Tuning a minibinder against a DUF2267 protein

The target was a DUF2267 domain-containing protein from a Bacteroidota bacterium, possibly represented here by just one domain. The site comprised its N-terminal residues and a largely helical stretch from Phe49 to Glu74, with a mixture of nonpolar and charged side chains.

Target sequence: MPLDFEKQAQKGNKFLKDVAEELGNKADTSNAGRMLQAVLHTLRNHLPFEENLKLLSQLPIALKGVYVHEWSPEKKRDISRKRNDFIEEVLRYADGTCLHGFSDIQKGTEAVHAVFKTLKQYISPGEFNKMEAVLPDQLKKLVRESIYSKTLTLNLASKK

Starting 64-residue minibinder: DDDDDEDELIAKIQSKLKKLFKIAIKKAGSKKARKKIERLFKKALSEVYDGEEAERFLEELENQ

Co-folded model of the target and the binder:
């Protein structure tokens, strides 16, 4: 049975470009991809297995590949309950952004915001709300903050 | 021309989902829990396999 893989690749590329736009540089898809993977892997560590599968089912195939990459289901789920611990975990996964102190947290926050805003566009509202609902309170607040953030889209800001 | 790259991506997703499914089924303590896991994996596979292929794939894994 042939998959419509060209359509799926187009969806994956659009997702990546949307993340890059939210990060303020539509052309820098390399950084956007790194941050996307980091945020998705951190989120994966914080969701129950069933919620991970529900989220995965709604991702374009290329993003499913990113989501399952290096997933070790027999490993621990070491859930951070604090906002900044989640963001620091994102920064650890991002590896190539060896940033310092204050600047590191700001960049990690920007990555979390960009990815969650983009996810909201691709996942049904019901599943997005369920994903948010199972997170610890500070992470729920981070997800809501991300949806309503206005920041870093320099190209979008110049439109106004 | 790049069909090989697409086939490799699909195969990696399938291989990983096979591992995840086997682990989840082994940990399921009831028939109800197993049916829920099957349903969730069929959805996760929806764009990787068609619905009938996903069902056969999951049935084969349960019988191993």
């Amino acid at each position: 049975m042939p998959l419509d893989f060209e359509k799926q690749a187009q969806k994956g590329n659009k997702f990546l470009k949307d993340v890059a736009e939210e990060l303020g540089n539509k052309a820098d898809t390399s950084n956007a991809g790194r941050m996307l993977q980091a945020v998705l892997h951190t989120l994966r560590n914080h969701l129950p297995f069933e919620e991970n599968l529900k989220l995965l089912s709604q991702l374009p195939i290329a993003l499913k590949g990113v989501y399952v990459h290096e997933w070790s289901p027999e490993k621990k789920r070491d859930i951070s309950r604090k906002r900044n611990d989640f963001i620091e975990e994102v920064l650890r996964y991002a590896d190539g952004t060896c940033l310092h102190g204050f600047s590191d947290i700001q960049k990690g926050t920007e990555a979390v915001h960009a990815v969650f805003k983009t996810l909201k566009q691709y996942i049904s509202p019901g599943e997005f709300n369920k994903m948010e609902a199972v997170l610890p309170d500070q992470l729920k607040k981070l997800v809501r903050e991300s949806i309503y953030s206005k920041t870093l889209t320099l190209n979008l800001a110049s439109k106004k | 021309d790049d069909d090989d790259d697409e086939d490799e991506l699909i195969a990696k997703i399938q291989s990983k989902l096979k591992k995840l499914f086997k682990i989840a089924i082994k940990k399921a303590g009831s028939k109800k829990a197993r049916k829920k896991i099957e349903r969730l994996f069929k959805k996760a596979l929806s764009e990787v396999y068609d619905g009938e292929e996903a069902e056969r794939f999951l049935e084969e894994l349960e019988n191993q």

All structures and binding outcomes were computed, and none was measured. The starting design could not be placed reliably on the target, so its residues had no dependable contacts. Each mutant was made from the best design so far and compared with it. Replacements always refer to the binder.

The first mutant had tryptophan in place of Leu9, asparagine in place of Ile13 and methionine in place of Leu17, all in the first helix. It was predicted to diminish binding and was set aside. Its position remained uncertain, so contacts offered no explanation.

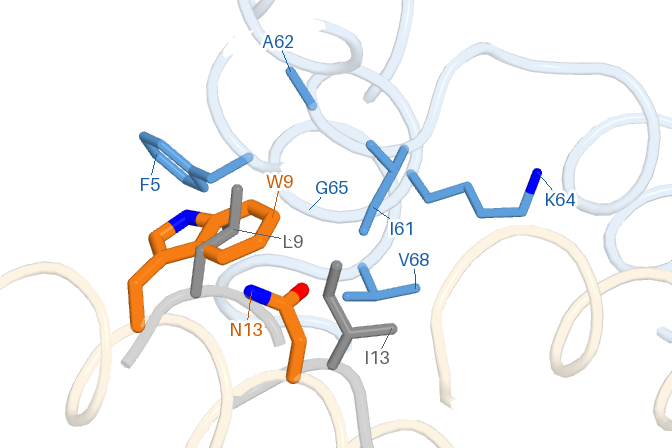
Tryptophan for Leu9 and asparagine for Ile13 near target Phe5, Ile61, Lys64 and Val68, with old side chains gray, new ones orange and target residues blue. Each close-up shows one of several predicted models, with close polar atoms joined by dashes; the text counts only contacts that most of the models share.

Glutamate in place of Asp7 lengthened an acidic side chain in the same helix. Predicted binding was essentially unchanged, no reliable binding mode emerged, and the starting design was retained.

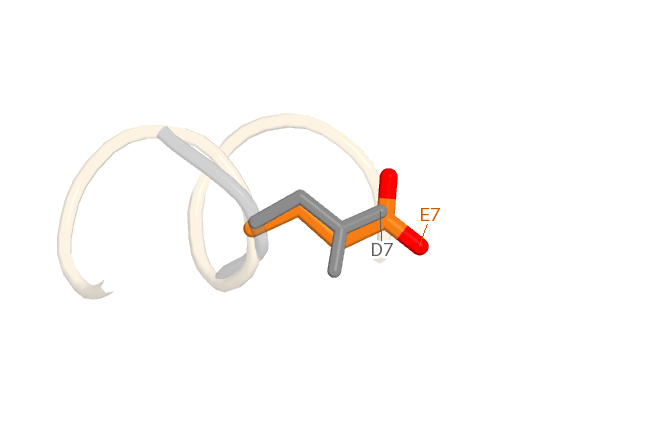
Glutamate for Asp7, with no target residue near enough to draw.

Another mutant combined tyrosine in place of Glu6 with two replacements in the second helix, tyrosine in place of Phe41 and glutamate in place of Ser46. Together they were predicted to diminish binding, again without a trustworthy complex to show why.

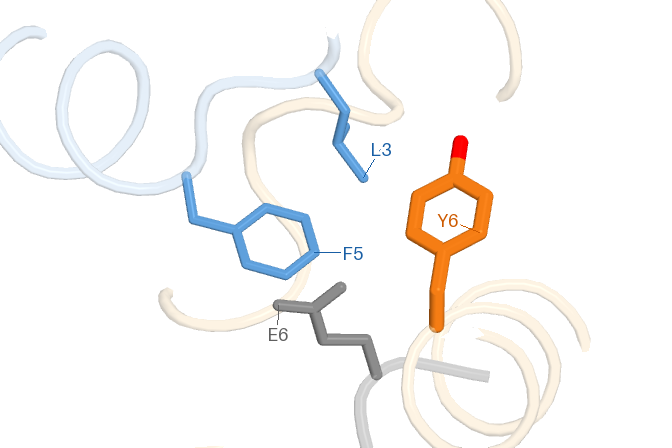
Tyrosine for Glu6 near target Leu3 and Phe5, with the old binder superimposed on the new pose.

Asparagine in place of Glu6 and phenylalanine in place of Lys36 removed a charge from each helix. This pair diminished predicted binding and left the binder's placement unresolved.

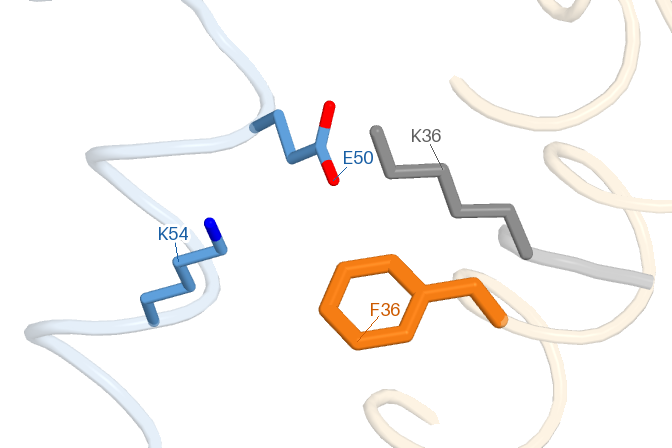
Phenylalanine for Lys36 near target Glu50 and Lys54.

Three rings were introduced next: tryptophan in place of Glu6, phenylalanine in place of Ala44 and histidine in place of Val48. The mutant was predicted to diminish binding, and the added bulk produced no defined interface.

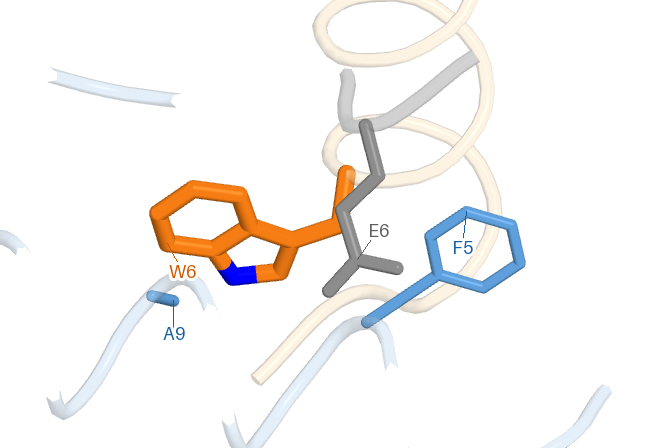
Tryptophan for Glu6 near target Phe5 and Ala9.

Tyrosine in place of Leu20, in the first helix, was tried with tyrosine in place of Lys36 and arginine in place of Phe41. These too were predicted to diminish binding, for reasons the uncertain structure could not reveal. The starting design remained the best design so far.

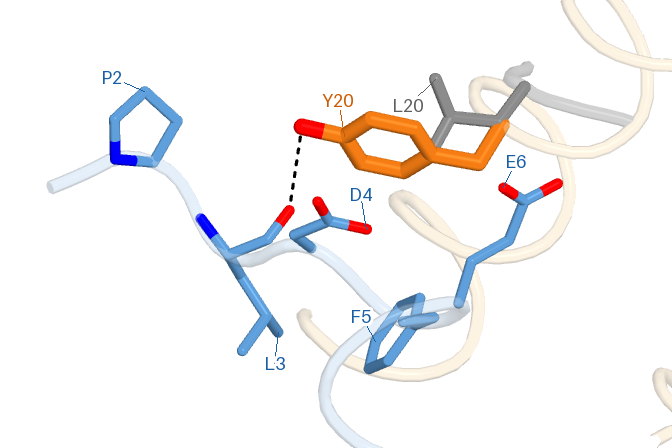
Tyrosine for Leu20 near target Pro2 to Glu6, with the old binder superimposed on the new pose.

Glutamate in place of Asp7 then returned, accompanied by arginine in place of Lys36 and isoleucine in place of Ala44. The combination was predicted to boost binding and was carried forward. The binder now had a defined position. Glu7 lay against target Phe5, Arg36 formed a salt bridge with target Glu50, and Ile44 packed against target Leu56 and Ser57. Since Glu7 had done little alone, the gain probably required one or both of the other replacements. Arginine can reach a carboxylate with its broad charged tip, while isoleucine offers more nonpolar surface than alanine.

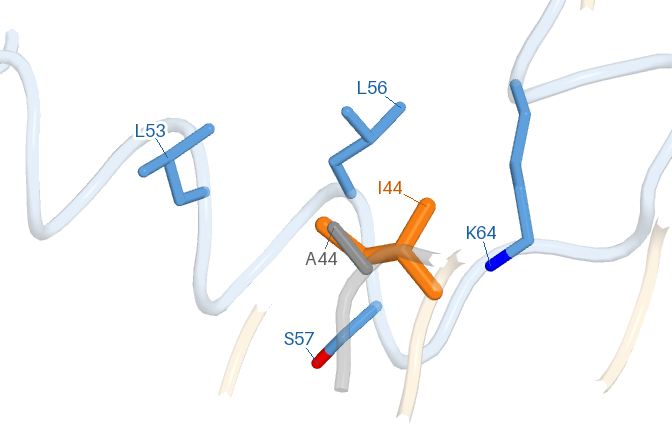
Isoleucine for Ala44 near target Leu53, Leu56, Ser57 and Lys64.

Tyrosine was put in place of Asp3, a residue of the N-terminal tail with no consistent target contact. Predicted binding stayed about level, and the replacement was not kept. The ring did reach target Phe5, but a contact from a presumably flexible tail may have been worth little.

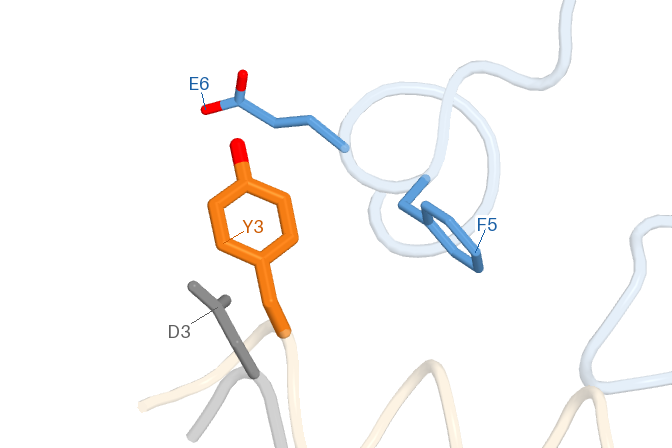
Tyrosine for Asp3 near target Phe5 and Glu6.

The next mutant had glutamine in place of Leu20 and methionine in place of Leu40. Leu20 had rested against target Val68, Trp71 and Pro73, and Leu40 against target Glu50 and Lys54. The pair was predicted to diminish binding sharply and was discarded. The binder no longer had a reliable position. A polar amide on the nonpolar patch around Trp71 was a plausible cause, although the methionine could also have contributed.

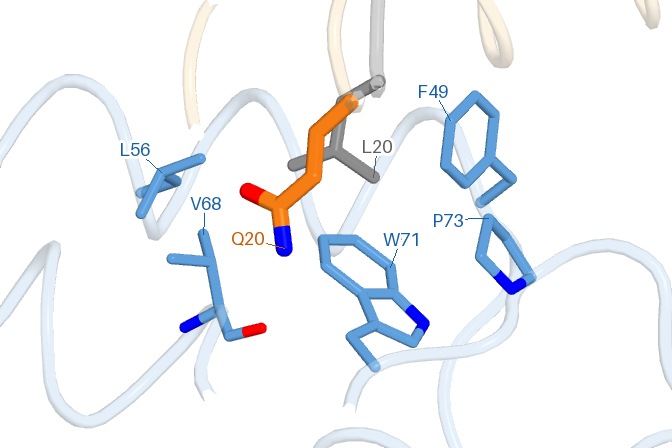
Glutamine for Leu20 near target Val68, Trp71 and Pro73, with the mutant superimposed on the earlier pose.

Proline in place of Glu6 and methionine in place of Lys27 altered opposite ends of the first helix. Glu6 had only grazed target Phe5, while Lys27 had hydrogen-bonded to the backbone of target Pro73. This mutant was predicted to boost binding and became the best design so far. Pro6 packed against Phe5, and Met27 against target Pro73 and Glu74, though Leu40 lost touch with target Glu50. Proline is well tolerated at the start of a helix, and the added nonpolar packing may have outweighed the lost hydrogen bond. The two replacements were not tested separately.

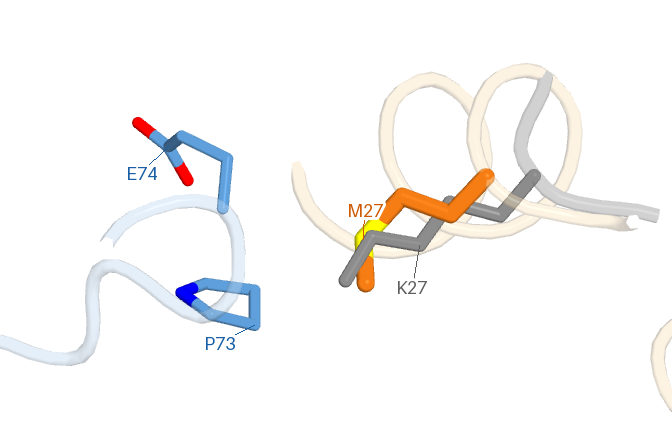
Methionine for Lys27 beside target Pro73 and Glu74.

Glycine in place of Ala24 removed a methyl group in the first helix that had pressed against target Phe49. This single replacement was predicted to boost binding and was kept. Gly24 itself scarcely reached Phe49, but in the second helix Ile37 and Phe41 now packed against that ring, and Ile37 also met target Glu50. Glycine usually destabilizes a helix, yet here the vacated space seemed to let larger neighbors close around the target's side chain.

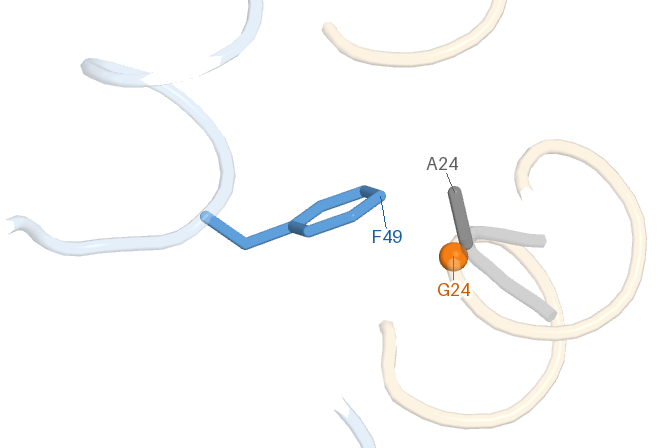
Glycine for Ala24 beside target Phe49.

Valine in place of Ile10, arginine in place of Lys16 and lysine in place of Glu47 followed. Ile10 had contacted target Leu3 and Phe5. Lys16 had lain against target Val68 and Trp71, hydrogen-bonding to the latter's backbone, and Glu47 had formed a salt bridge with target Lys64. The mutant was predicted to leave binding much as it was and was not adopted. Val10 only brushed target Ile61, Arg16 lay against target Val68 and His69, and Lys47 touched Lys64 without a salt bridge. New contacts, Leu9 with target Ala62 and Leu40 with target Glu50, may have offset the losses.

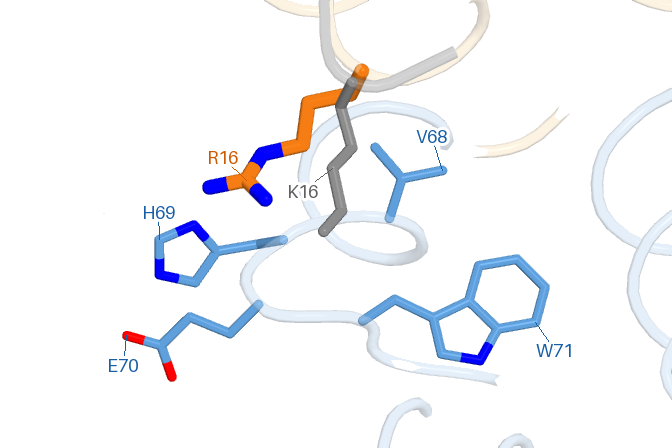
Arginine for Lys16 near target Val68, His69, Glu70 and Trp71.

Another mutant carried asparagine in place of Met27, phenylalanine in place of Leu40 and glutamine in place of Ile44. On the target, Met27 had touched Phe49, Pro73 and Glu74; Leu40 had touched Leu53 and Lys54; and Ile44 had touched Leu53, Leu56 and Ser57. Predicted binding was greatly diminished, and the mutant was dropped. No dependable complex remained. Two nonpolar contacts had become polar and a third bulkier, and any of these could have disrupted the packing.

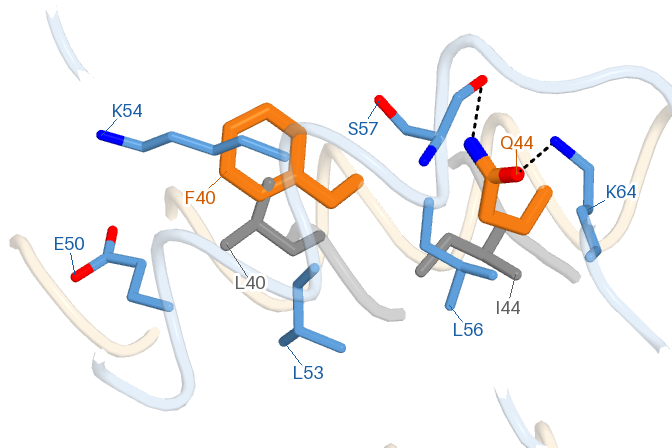
Glutamine for Ile44 and phenylalanine for Leu40 near target Glu50, Leu53, Lys54, Leu56 and Ser57.

Threonine in place of Lys16 shortened the side chain that had reached target Val68 and Trp71. It made no appreciable difference to predicted binding, and lysine was retained. Thr16 kept only the Val68 contact, while Leu40 regained target Glu50 and Ile37 lost target Phe49. As with arginine at this position, the hydrogen bond to Trp71 appeared dispensable.

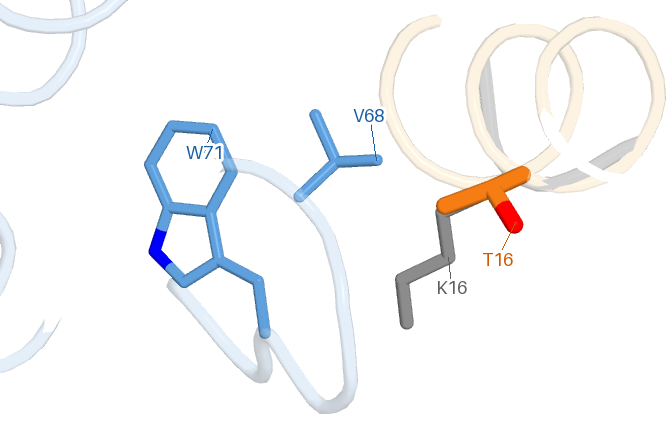
Threonine for Lys16 near target Val68 and Trp71.

Leucine in place of Ile13, arginine in place of Gln14 and aspartate in place of Glu47 were then combined. Ile13 had packed against target Gly65, Gln14 had lacked a steady partner, and Glu47 had paired with target Lys64. The three were predicted to boost binding and were carried forward. Leu13 now lay against Lys64, and Asp47 packed against the same residue while preserving the salt bridge. Arg14 merely grazed target Leu3. A closer fit around both the hydrocarbon stem and the charged tip of Lys64 could explain the gain, though no replacement was isolated.

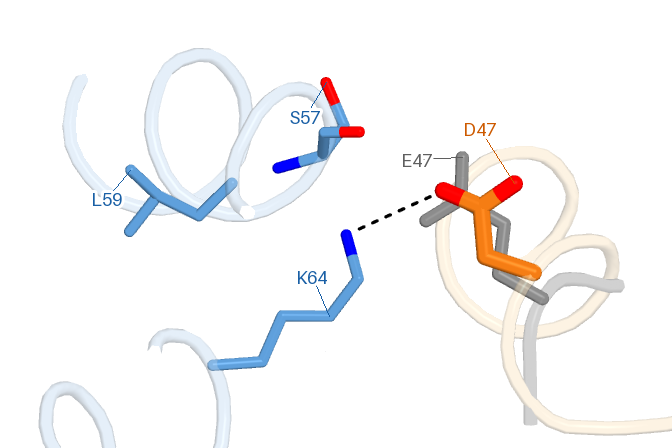
Aspartate for Glu47 near target Ser57, Leu59 and Lys64.

Isoleucine in place of Gly24 was tried with histidine in place of Ala33 and methionine in place of Asp47. Gly24 and Ala33 had made glancing contacts with target Phe49 and Glu50, respectively, and Asp47 had held the salt bridge to target Lys64. The mutant was predicted to diminish binding severely, and its placement became unreliable. Crowding at position 24 would fit the earlier advantage of glycine over alanine, but the histidine and the lost charge could not be excluded. An earlier mutant had, however, tolerated losing that salt bridge.

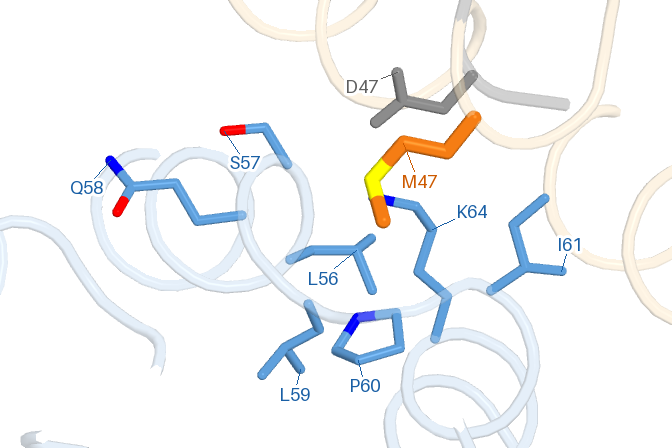
Methionine for Asp47 near target Leu56 to Ile61 and Lys64, with the mutant superimposed on the earlier pose.

The best design overall therefore carried Pro6, Glu7, Leu13, Arg14, Gly24, Met27, Arg36, Ile44 and Asp47. It had a confidently modelled interface and was predicted to bind far better than the starting design.

Final sequence: DDDDDPEELIAKLRSKLKKLFKIGIKMAGSKKARKRIERLFKKILSDVYDGEEAERFLEELENQ

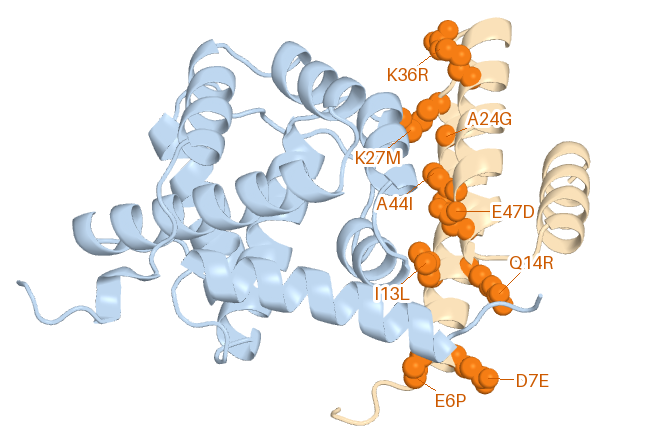
The final complex, with the target pale blue, the binder pale orange and side chains that differ from the start as orange spheres.

For this target, the predictions favored nonpolar packing from two binder helices. In the first, Pro6 and Ile10 covered target Phe5, Leu20 met target Val68, Trp71 and Pro73, and Ile23 and Met27 lay against target Pro73 and Glu74. In the second, Ile37, Leu40, Phe41 and Ile44 covered the surface formed by target Phe49, Leu53 and Leu56. Position 24 did best with glycine, apparently leaving room for Phe49. Complementary charges accompanied this packing: Arg36 faced target Glu50, and Asp47 faced target Lys64, with Leu13 alongside.

The predictions were indifferent to an aromatic residue at binder position 3 and tolerant at position 16. They argued against polar amides at positions 20, 27 and 44, bulk at position 24, and exchanging Leu40 for methionine or phenylalanine, although each of these warnings came from a mutant with several replacements.